User: What chemical problem does this bacterial four-helix bundle protein pose for an antibody?

Reply: The site is mostly helical and mixes positive, negative and neutral polar side chains with an exposed aromatic ring. A binder has to replace the water around those groups with suitable partners.

User: The target is: MGNGEWAVGGDRPHERLDAWQQGTLLVKAIYGLSAGFPAEERFGLTQQMRRAAVSIPSNLAEGSARNGAREYAHFISVARGSLAELTTQIQIARMLGHLDDTTEILTLTDHVGRLLTGLHRKWSAQ
The starting antibody Fv is: VH: EVQLVESGGGLVQPGGSLRLSCAASGFDLELYEIHWVRQAPGKGLEWVAATVAKEGATTYADSVKGRFTISADTSKNTAYLQMNSLRAEDTAVYYCARQADEDSGYFLYWGQGTLVTVSS VL: DIQMTQSPSSLSASVGDRVTITCRASQSVGNFVAWYQQKPGKAPKLLIYSASSLQSGVPSRFSGSRSGTDFTLTISSLQPEDFATYYCQQDQSGYTFGQGTKVEIK

Here is the predicted structure of the unmutated complex.
């Protein structure tokens, strides 16, 4: 309980971030796309993609709960790494024939990437 | 409160069989990865097997593949490890563990372990 | 298979010391590394997840970091209750534990 705008009747601070909101939409999209993957991938590519996707908003939530700009920038950097891995895994899924058209999902990953880069630059300058 | 309780350990001869149980409470077992992790006396941790009961997916360590079968009974909220063709190197404390959340691969919740001794 | 090579295998330290344990992955595992503490006769306890995130209820003297495929667990000021064996674990592909590091009081 910090101050008057401390979410009395409102959202937590990270829930107001565009990057967190778009990151959660990306998670939903990845779960939807990977639900159609063969069962053989459940502990392989399906799991890897879902873990990479969830790491993005999860690290933003954790970083925003910590005190200090350097700590937050670190968690944002981890989220950026997870997005890079996810982007590669989407391309692998297409190469393996688990996905056909990746245009829409890669557009969403590009959007999240721009948001994470802006957020990381902001908190690295503090 | 999330809890996991293992049972079914004991002394068994080489070549024998044993079934371990992991009774879960405080959560719906079917929604989570349930794992078996073992530890030989004086040794480190070794992952053994995992299942997601809702999806019927299983995976095994190479050292137990073909000999062990992981399964679950969601009506009893219980996971099982059927161990066949047991060898001396299978002697260990066997832990049941659950992933921290539905999309993680690290283990927040552990049982107390059950000892399996494979000896003549 | 991804191997996790932990070092040192054991160490002796005094209360108040800074302790560092290293784990090296044989290939990239991203940030999918967790650290556990295990005391004799007990199940492992999760300390760190996602390479650097502190699990709820774990004292802030514990921290984790990543540099490439090298992962580090640090205890900034060792306490008597920190006597234990520590394990790293990756979950990028499969589930692989390091061999453990036993921390003993000097």
């Amino acid at each position: 309980m910090g101050n008057g705008e401390w979410a009395v009747g409102g959202d937590r601070p990270h829930e107001r971030l565009d990057a967190w909101q778009q990151g959660t939409l990306l998670v939903k999209a990845i779960y939807g796309l990977s639900a159609g993957f063969p069962a053989e991938e459940r502990f392989g590519l399906t799991q890897q993609m879902r873990r990479a996707a969830v790491s993005i908003p999860s690290n933003l939530a954790e970083g925003s709960a910590r005190n200090g700009a350097r700590e937050y920038a670190h968690f944002i950097s981890v989220a950026r790494g997870s997005l890079a891995e996810l982007t590669t895994q989407i391309q692998i899924a297409r190469m393996l024939g688990h996905l056909d058209d990746t245009t829409e999902i890669l557009t969403l990953t590009d959007h999240v990437g721009r948001l994470l880069t802006g957020l990381h630059r902001k908190w690295s300058a503090q | 409160e999330v809890q996991l309780v293992e049972s079914g350990g004991g002394l068994v001869q080489p070549g024998g069989s044993l079934r371990l149980s992991c009774a879960a409470s405080g959560f719906d077992l079917e929604l989570y990865e349930i794992h078996w992790v073992r530890q030989a006396p004086g040794k480190g941790l070794e992952w053994v097997a995992a299942t997601v009961a809702k999806e019927g997916a299983t995976t095994y360590a190479d050292s137990v593949k073909g000999r062990f079968t992981i399964s679950a009974d969601t009506s009893k909220n219980t996971a099982y490890l059927q161990m066949n063709s047991l060898r001396a190197e299978d002697t260990a404390v066997y832990y049941c563990a659950r992933q921290a959340d539905e999309d993680s691969g690290y283990f927040l919740y552990w049982g107390q372990g059950t000892l399996v001794t494979v000896s003549s | 298979d991804i191997q996790m090579t932990q070092s040192p295998s054991s160490l002796s330290a005094s209360v108040g010391d800074r302790v560092t344990i290293t784990c090296r992955a044989s290939q990239s595992v991203g940030n999918f590394v967790a650290w556990y503490q295990q005391k004799p006769g007990k199940a492992p306890k999760l300390l760190i997840y996602s390479a650097s995130s502190l699990q709820s209820g774990v004292p802030s003297r514990f921290s984790g970091s990543r540099s490439g495929t090298d992962f580090t667990l640090t205890i900034s000021s060792l306490q008597p209750e920190d006597f234990a064996t520590y394990y790293c674990q990756q979950d990028q592909s499969g589930y692989t534990f390091g061999q453990g590091t036993k921390v003993e009081i000097k």
How should I read the results?

Reply: Every structure and outcome here is a computed prediction, with no experimental measurement behind it. Numbering runs sequentially along each chain. Each candidate is compared with the template, the best design so far.

User: Does the VH A57S candidate hold onto the target as well as before? That CDR-H2 alanine rests against target R42 and F43.

Reply: No, it is predicted to hold less well, so the template stays. No reliable bound structure emerges. A hydroxyl may be unwelcome where a small nonpolar group meets the phenyl ring.

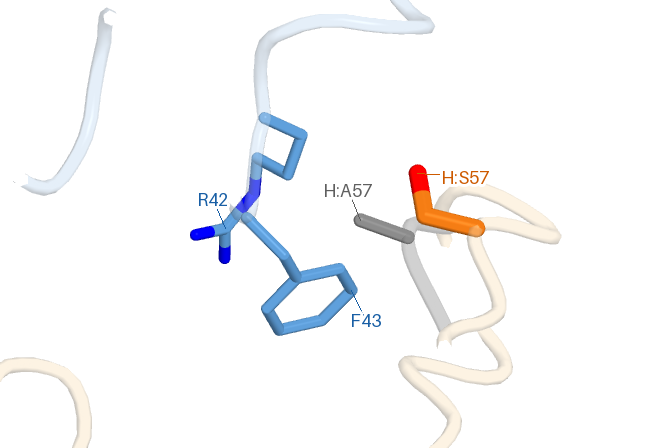
VH A57S beside target R42 and F43, with the old side chain gray, the new one orange and target residues blue. Here and below, any dashes link polar atoms that lie close in one sampled model; the text goes by what most predictions agree on, which may be fewer bonds.

User: In CDR-L3, VL Q92 makes a backbone hydrogen bond with target Q48. Does Q92Y help or hurt?

Reply: It helps in the prediction and joins the template. The tyrosine lies against target R51 and hydrogen-bonds to target E85, while VL R66 gains a backbone hydrogen bond with the target's own R66. The ring probably supplies a broad surface for the arginine while carrying its hydroxyl out to the carboxylate.

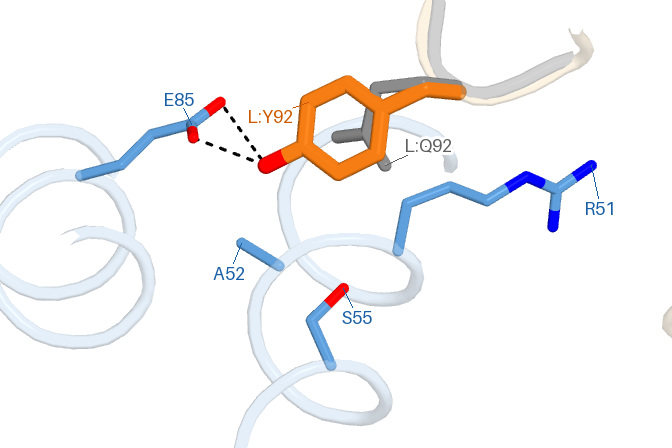
VL Q92Y near target R51, A52, S55 and E85, with the old binder overlaid on the new pose.

User: VL D91 has a salt bridge and a backbone hydrogen bond with target R51. Should I worry about D91T?

Reply: Yes, binding is predicted to worsen, and D91 stays. Threonine keeps the backbone bond, and VH S104 adds one with R51, but the salt bridge is gone. The arginine seems to need a negative partner.

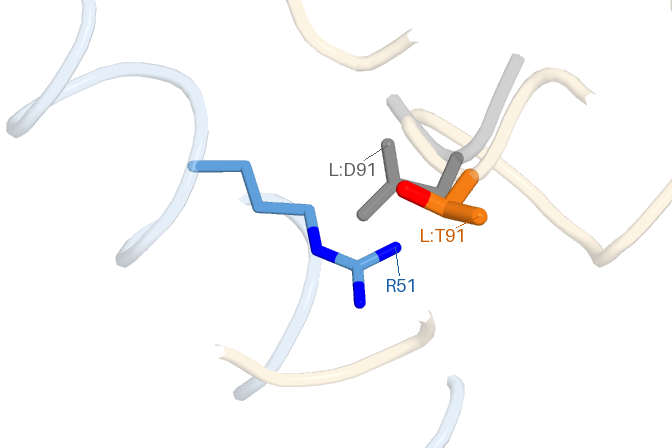
VL D91T beside target R51.

User: VH K54, in CDR-H2, has no consistent contact with the target. Does K54G make a better or a worse binder?

Reply: Neither; predicted binding stays comparable, and the template is unchanged. Glycine makes no lasting contact either, so this side chain probably contributes little.

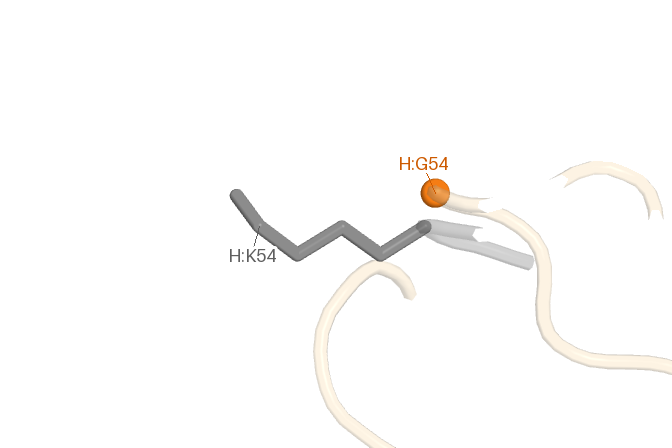
VH K54G, with no target residue near enough to draw.

User: VL F32, in CDR-L1, sits against target R51 and V54. Does the F32W candidate hold on as well?

Reply: No, its predicted hold is weaker, so F32 remains. Tryptophan still meets R51 but loses V54. The binder shifts, and VL R66 loses its hydrogen bonds with target N59 and R66. The larger ring may not fit without displacing its surroundings.

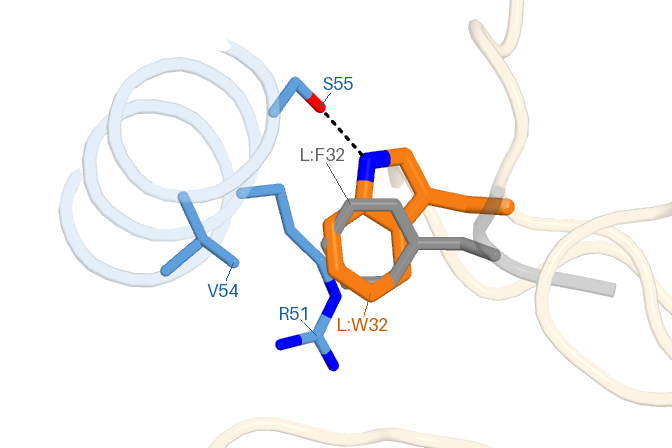
VL F32W near target R51, V54 and S55.

User: VL Y92 now touches target R51 and bonds to E85. Does Y92M help or hurt?

Reply: Neither, by prediction, and tyrosine stays. Methionine keeps the packing on R51 without the E85 bond. That suggests covering the arginine supplies much of this position's value in the current template.

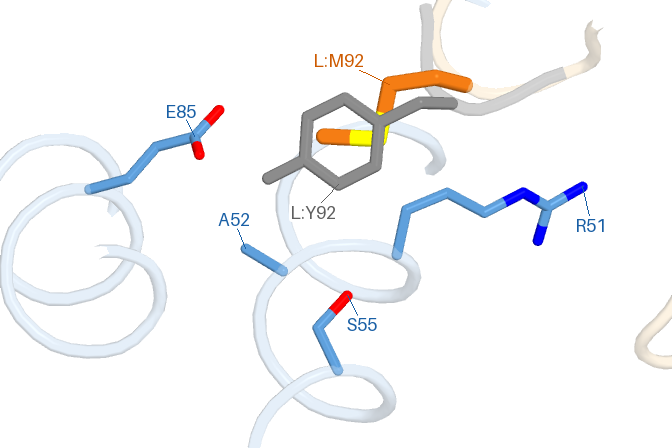
VL Y92M near target R51, A52, S55 and E85.

User: VL G30, in CDR-L1, only grazes target S55. Could G30H wreck binding?

Reply: No, it is predicted to enhance it, and this becomes the template. Histidine packs against target S55 and S82 and hydrogen-bonds to both and to E85. VL Y92 gains contact with target Q48 and a bond to Q89, and VL S93 bonds to Q48. Meanwhile VH V52 leaves target R42, and VL R66 loses its bonds with target N59 and R66. A ring that both donates and accepts hydrogen bonds plausibly suits a polar patch that glycine leaves unfilled.

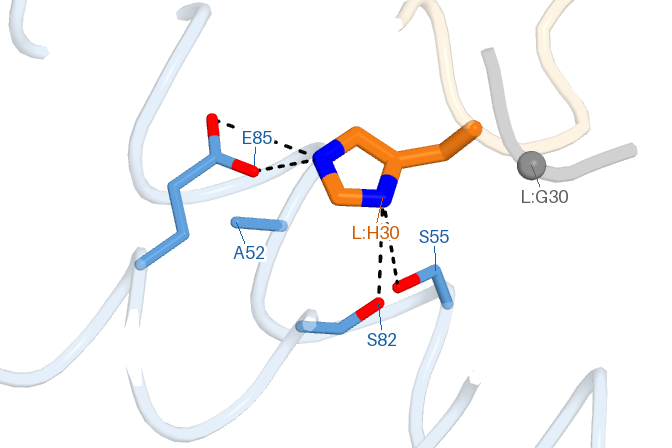
VL G30H near target A52, S55, S82 and E85.

User: VH T51, in CDR-H2, just brushes target F43. Is the T51S candidate a better or a worse binder?

Reply: It is predicted to be comparable, so T51 stays. Serine is equally marginal to F43, and the missing methyl seems unimportant. Elsewhere, VL D91 gains a backbone hydrogen bond with target Q47, while VL H30 loses its bond to target S55.

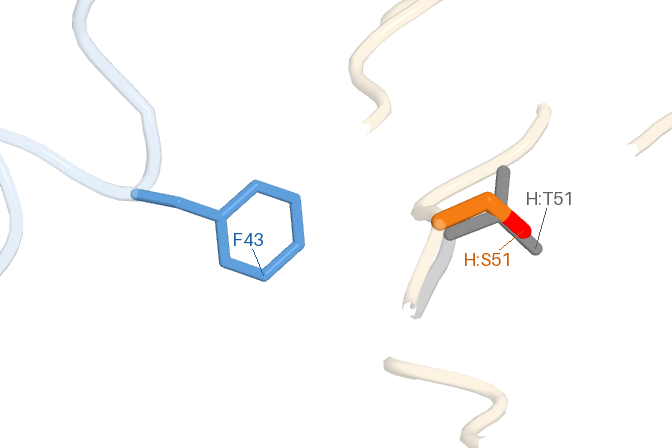
VH T51S beside target F43.

User: VL Y92 now packs against target Q48 and R51, bonds to E85 and Q89, and has a backbone bond with Q47. Does Y92L hold on as well?

Reply: No, it is predicted to hold far less well and is dropped. There is no trustworthy bound structure to inspect. Leucine cannot make the hydroxyl's bonds, but neither can methionine, which is tolerated before VL H30 arrives. Leucine's branched shape may fit poorly, or tyrosine may matter more in this template.

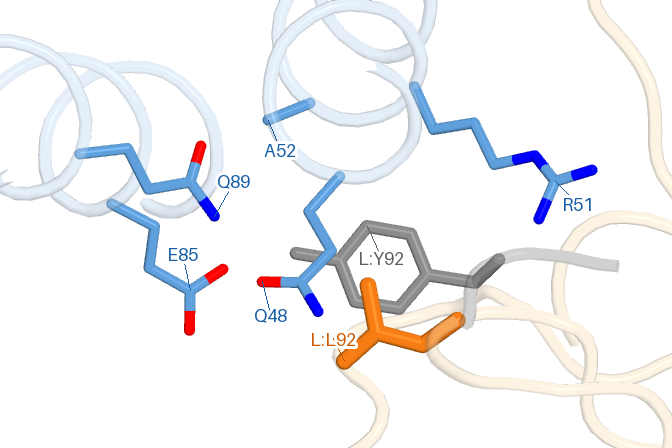
VL Y92L near target Q48, R51, A52, E85 and Q89.

User: Next door, VL S93 touches target Q48 and hydrogen-bonds to it. Does S93T help or hurt?

Reply: Neither, according to the model, so serine stays. Threonine keeps the hydrogen bond though not the packing, and VL R66 regains its bond to target N59. Either hydroxyl seems to serve Q48.

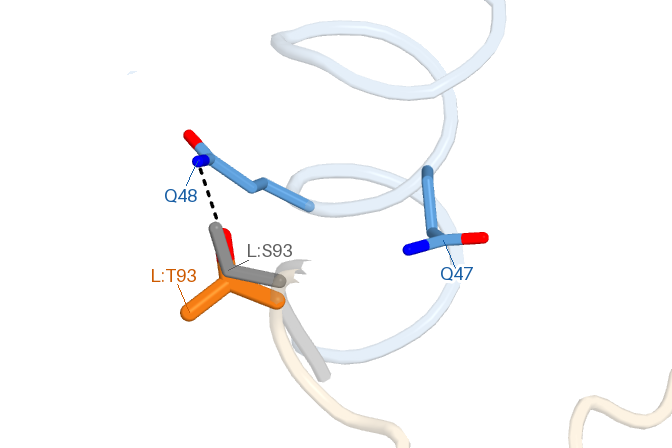
VL S93T near target Q47 and Q48.

User: VL Y95, also in CDR-L3, lies against target F43 and bonds to Q47. Is Y95L a risk?

Reply: Yes, predicted binding worsens, and Y95 is retained. Leucine makes no stable contact, and VH A57 loses F43 too. New backbone bonds, from VL D91 and G94 to target Q47 and from G94 to F43, apparently don't compensate. Tyrosine probably fits because it offers a ring to F43 and a hydroxyl to Q47.

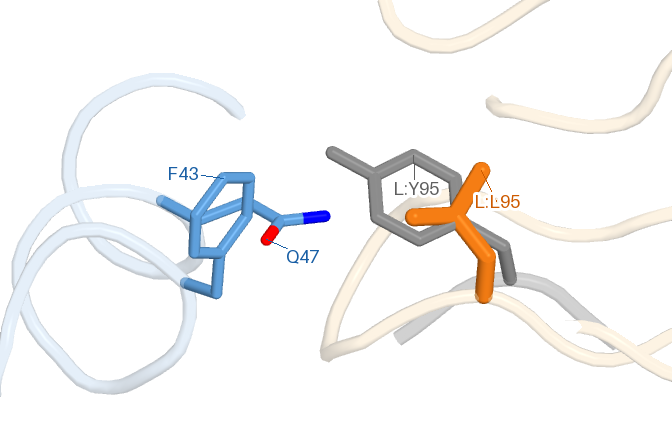
VL Y95L near target F43 and Q47.

User: VH T58, in CDR-H2, has only glancing contact with target F43. Does T58D make a better or a worse binder?

Reply: A far worse one in the prediction, so it is discarded. The model finds no convincing placement, and the slight original contact doesn't explain that. Aspartate might disturb the stretch holding VH A57 and T59 against F43.

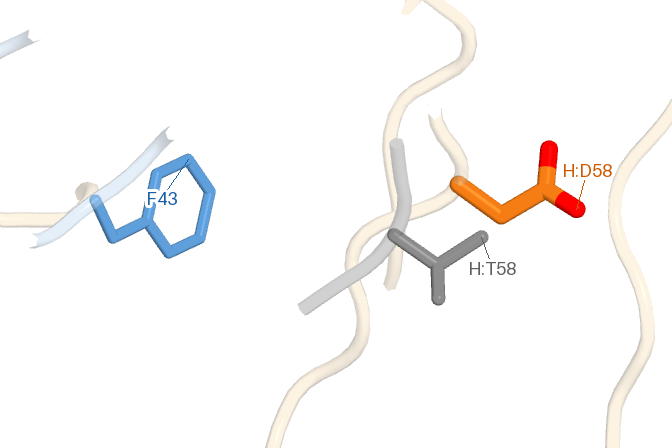
VH T58D beside target F43.

User: VH G105, in CDR-H3, hardly contacts target R51. Does the G105D candidate hold on as well?

Reply: No, its predicted hold is much weaker, and glycine stays. With no dependable bound structure, the cause is uncertain. An acid near an arginine sounds attractive, but there may be no room, or the loop may need glycine's backbone flexibility.

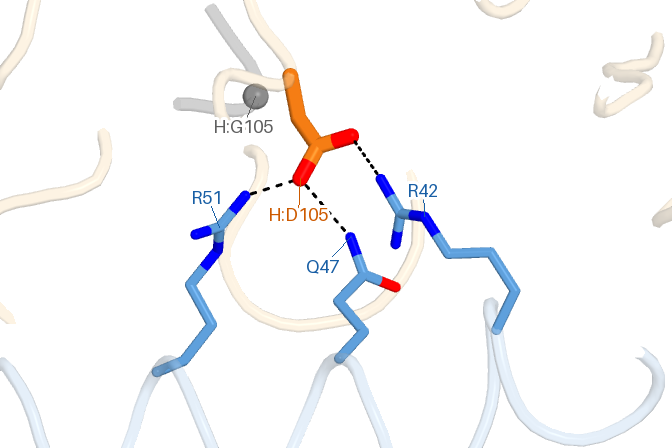
VH G105D near target R42, Q47 and R51.

User: VL S52, in CDR-L2, is only just in touch with target E62. Does S52N help or hurt?

Reply: Neither; the prediction is about level, and the template stands. Asparagine hydrogen-bonds to E62, but VL H30 loses its bond to target S55 and VL S93 its packing on Q48. The changes may cancel, or a bond at the rim may be worth little.

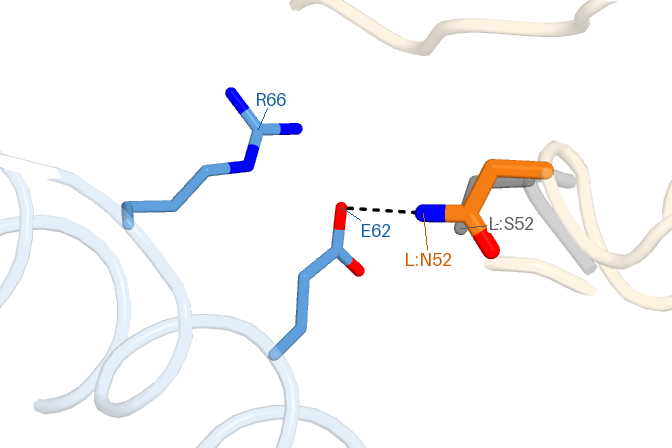
VL S52N near target E62 and R66.

User: VL D91 still has its salt bridge and backbone bond with target R51. Should D91N worry me?

Reply: Yes, binding is expected to weaken, so aspartate stays. As with threonine, the backbone bond survives and VH S104 adds one, but the salt bridge disappears. Asparagine nearly matches aspartate in shape, which points to charge as the deciding feature.

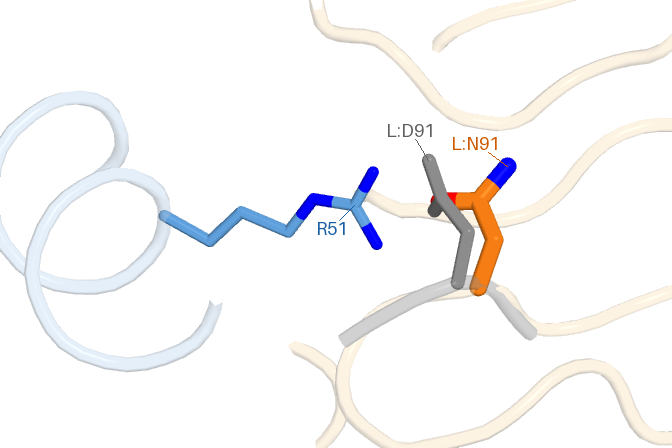
VL D91N beside target R51.

User: Does VL Y92R give a better or a worse binder? It replaces the tyrosine contacting target Q47, Q48, R51, E85 and Q89.

Reply: A worse one, as modelled, so Y92 remains. Arginine forms a salt bridge with E85 but loses the other contacts. VL H30 loses its bond to target S55 and VL S93 lets go of Q48, although VL R66 bonds to target N59. The salt bridge probably cannot repay the lost packing, especially with a positive charge placed near target R51.

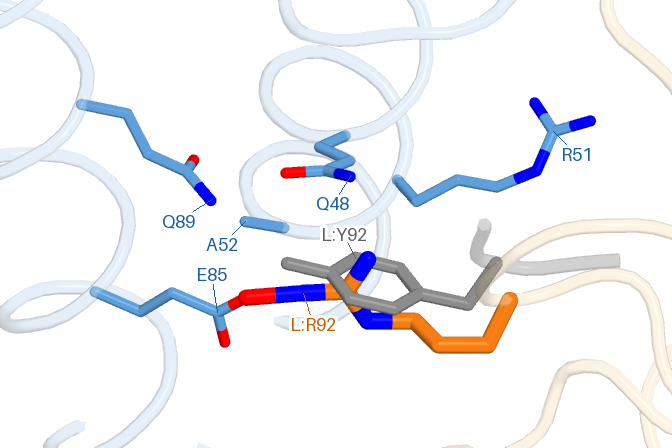
VL Y92R near target Q48, R51, A52, E85 and Q89.

User: VH G56, in CDR-H2, skims target A39. Does the G56D candidate hold on as well as before?

Reply: Yes, and the prediction is even better, so it becomes the template. Aspartate also only skims A39, so the contacts don't explain the gain. A steadier loop or longer-range attraction to target R42 is possible, but both are guesses.

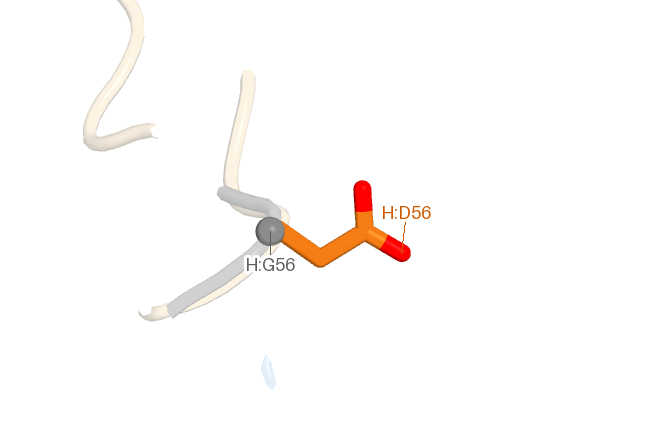
VH G56D, with no target residue near enough to draw.

User: Which design is best overall?

Reply: The one carrying VL Q92Y, VL G30H and VH G56D. It is predicted to bind far better than the start, with moderate confidence in the modelled interface.
Its sequence is: VH: EVQLVESGGGLVQPGGSLRLSCAASGFDLELYEIHWVRQAPGKGLEWVAATVAKEDATTYADSVKGRFTISADTSKNTAYLQMNSLRAEDTAVYYCARQADEDSGYFLYWGQGTLVTVSS VL: DIQMTQSPSSLSASVGDRVTITCRASQSVHNFVAWYQQKPGKAPKLLIYSASSLQSGVPSRFSGSRSGTDFTLTISSLQPEDFATYYCQQDYSGYTFGQGTKVEIK

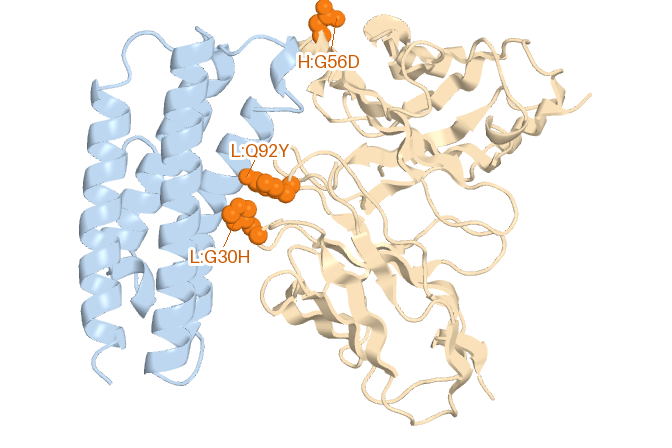
The whole final complex, with the target pale blue, the binder pale orange and the side chains that differ from the start as orange spheres.

User: What does this target want from a binder?

Reply: Around target R51, the predictions favor a negative charge at VL 91, phenylalanine over tryptophan at VL 32, and tyrosine at VL 92, which also reaches target Q48, E85 and Q89. Methionine is comparable at VL 92 but is only examined before the histidine is added. That histidine, VL H30, suits the polar patch of target S55, S82 and E85, while either serine or threonine at VL 93 serves Q48.

Target F43 is favorably enclosed by VL Y95, which also bonds to target Q47, and by the small VH A50, A57 and T59. VH E33 and E55 form salt bridges with target R42, though no mutation tests them. Aspartate is preferred to glycine at VH 56, for unclear reasons.

The predictions argue against neutralizing VL D91, putting leucine or arginine at VL 92, leucine at VL 95 or serine at VH 57, and adding aspartate at VH 58 or 105. Even a position with little target contact can be intolerant, and a new hydrogen bond or salt bridge is no guarantee of better predicted binding.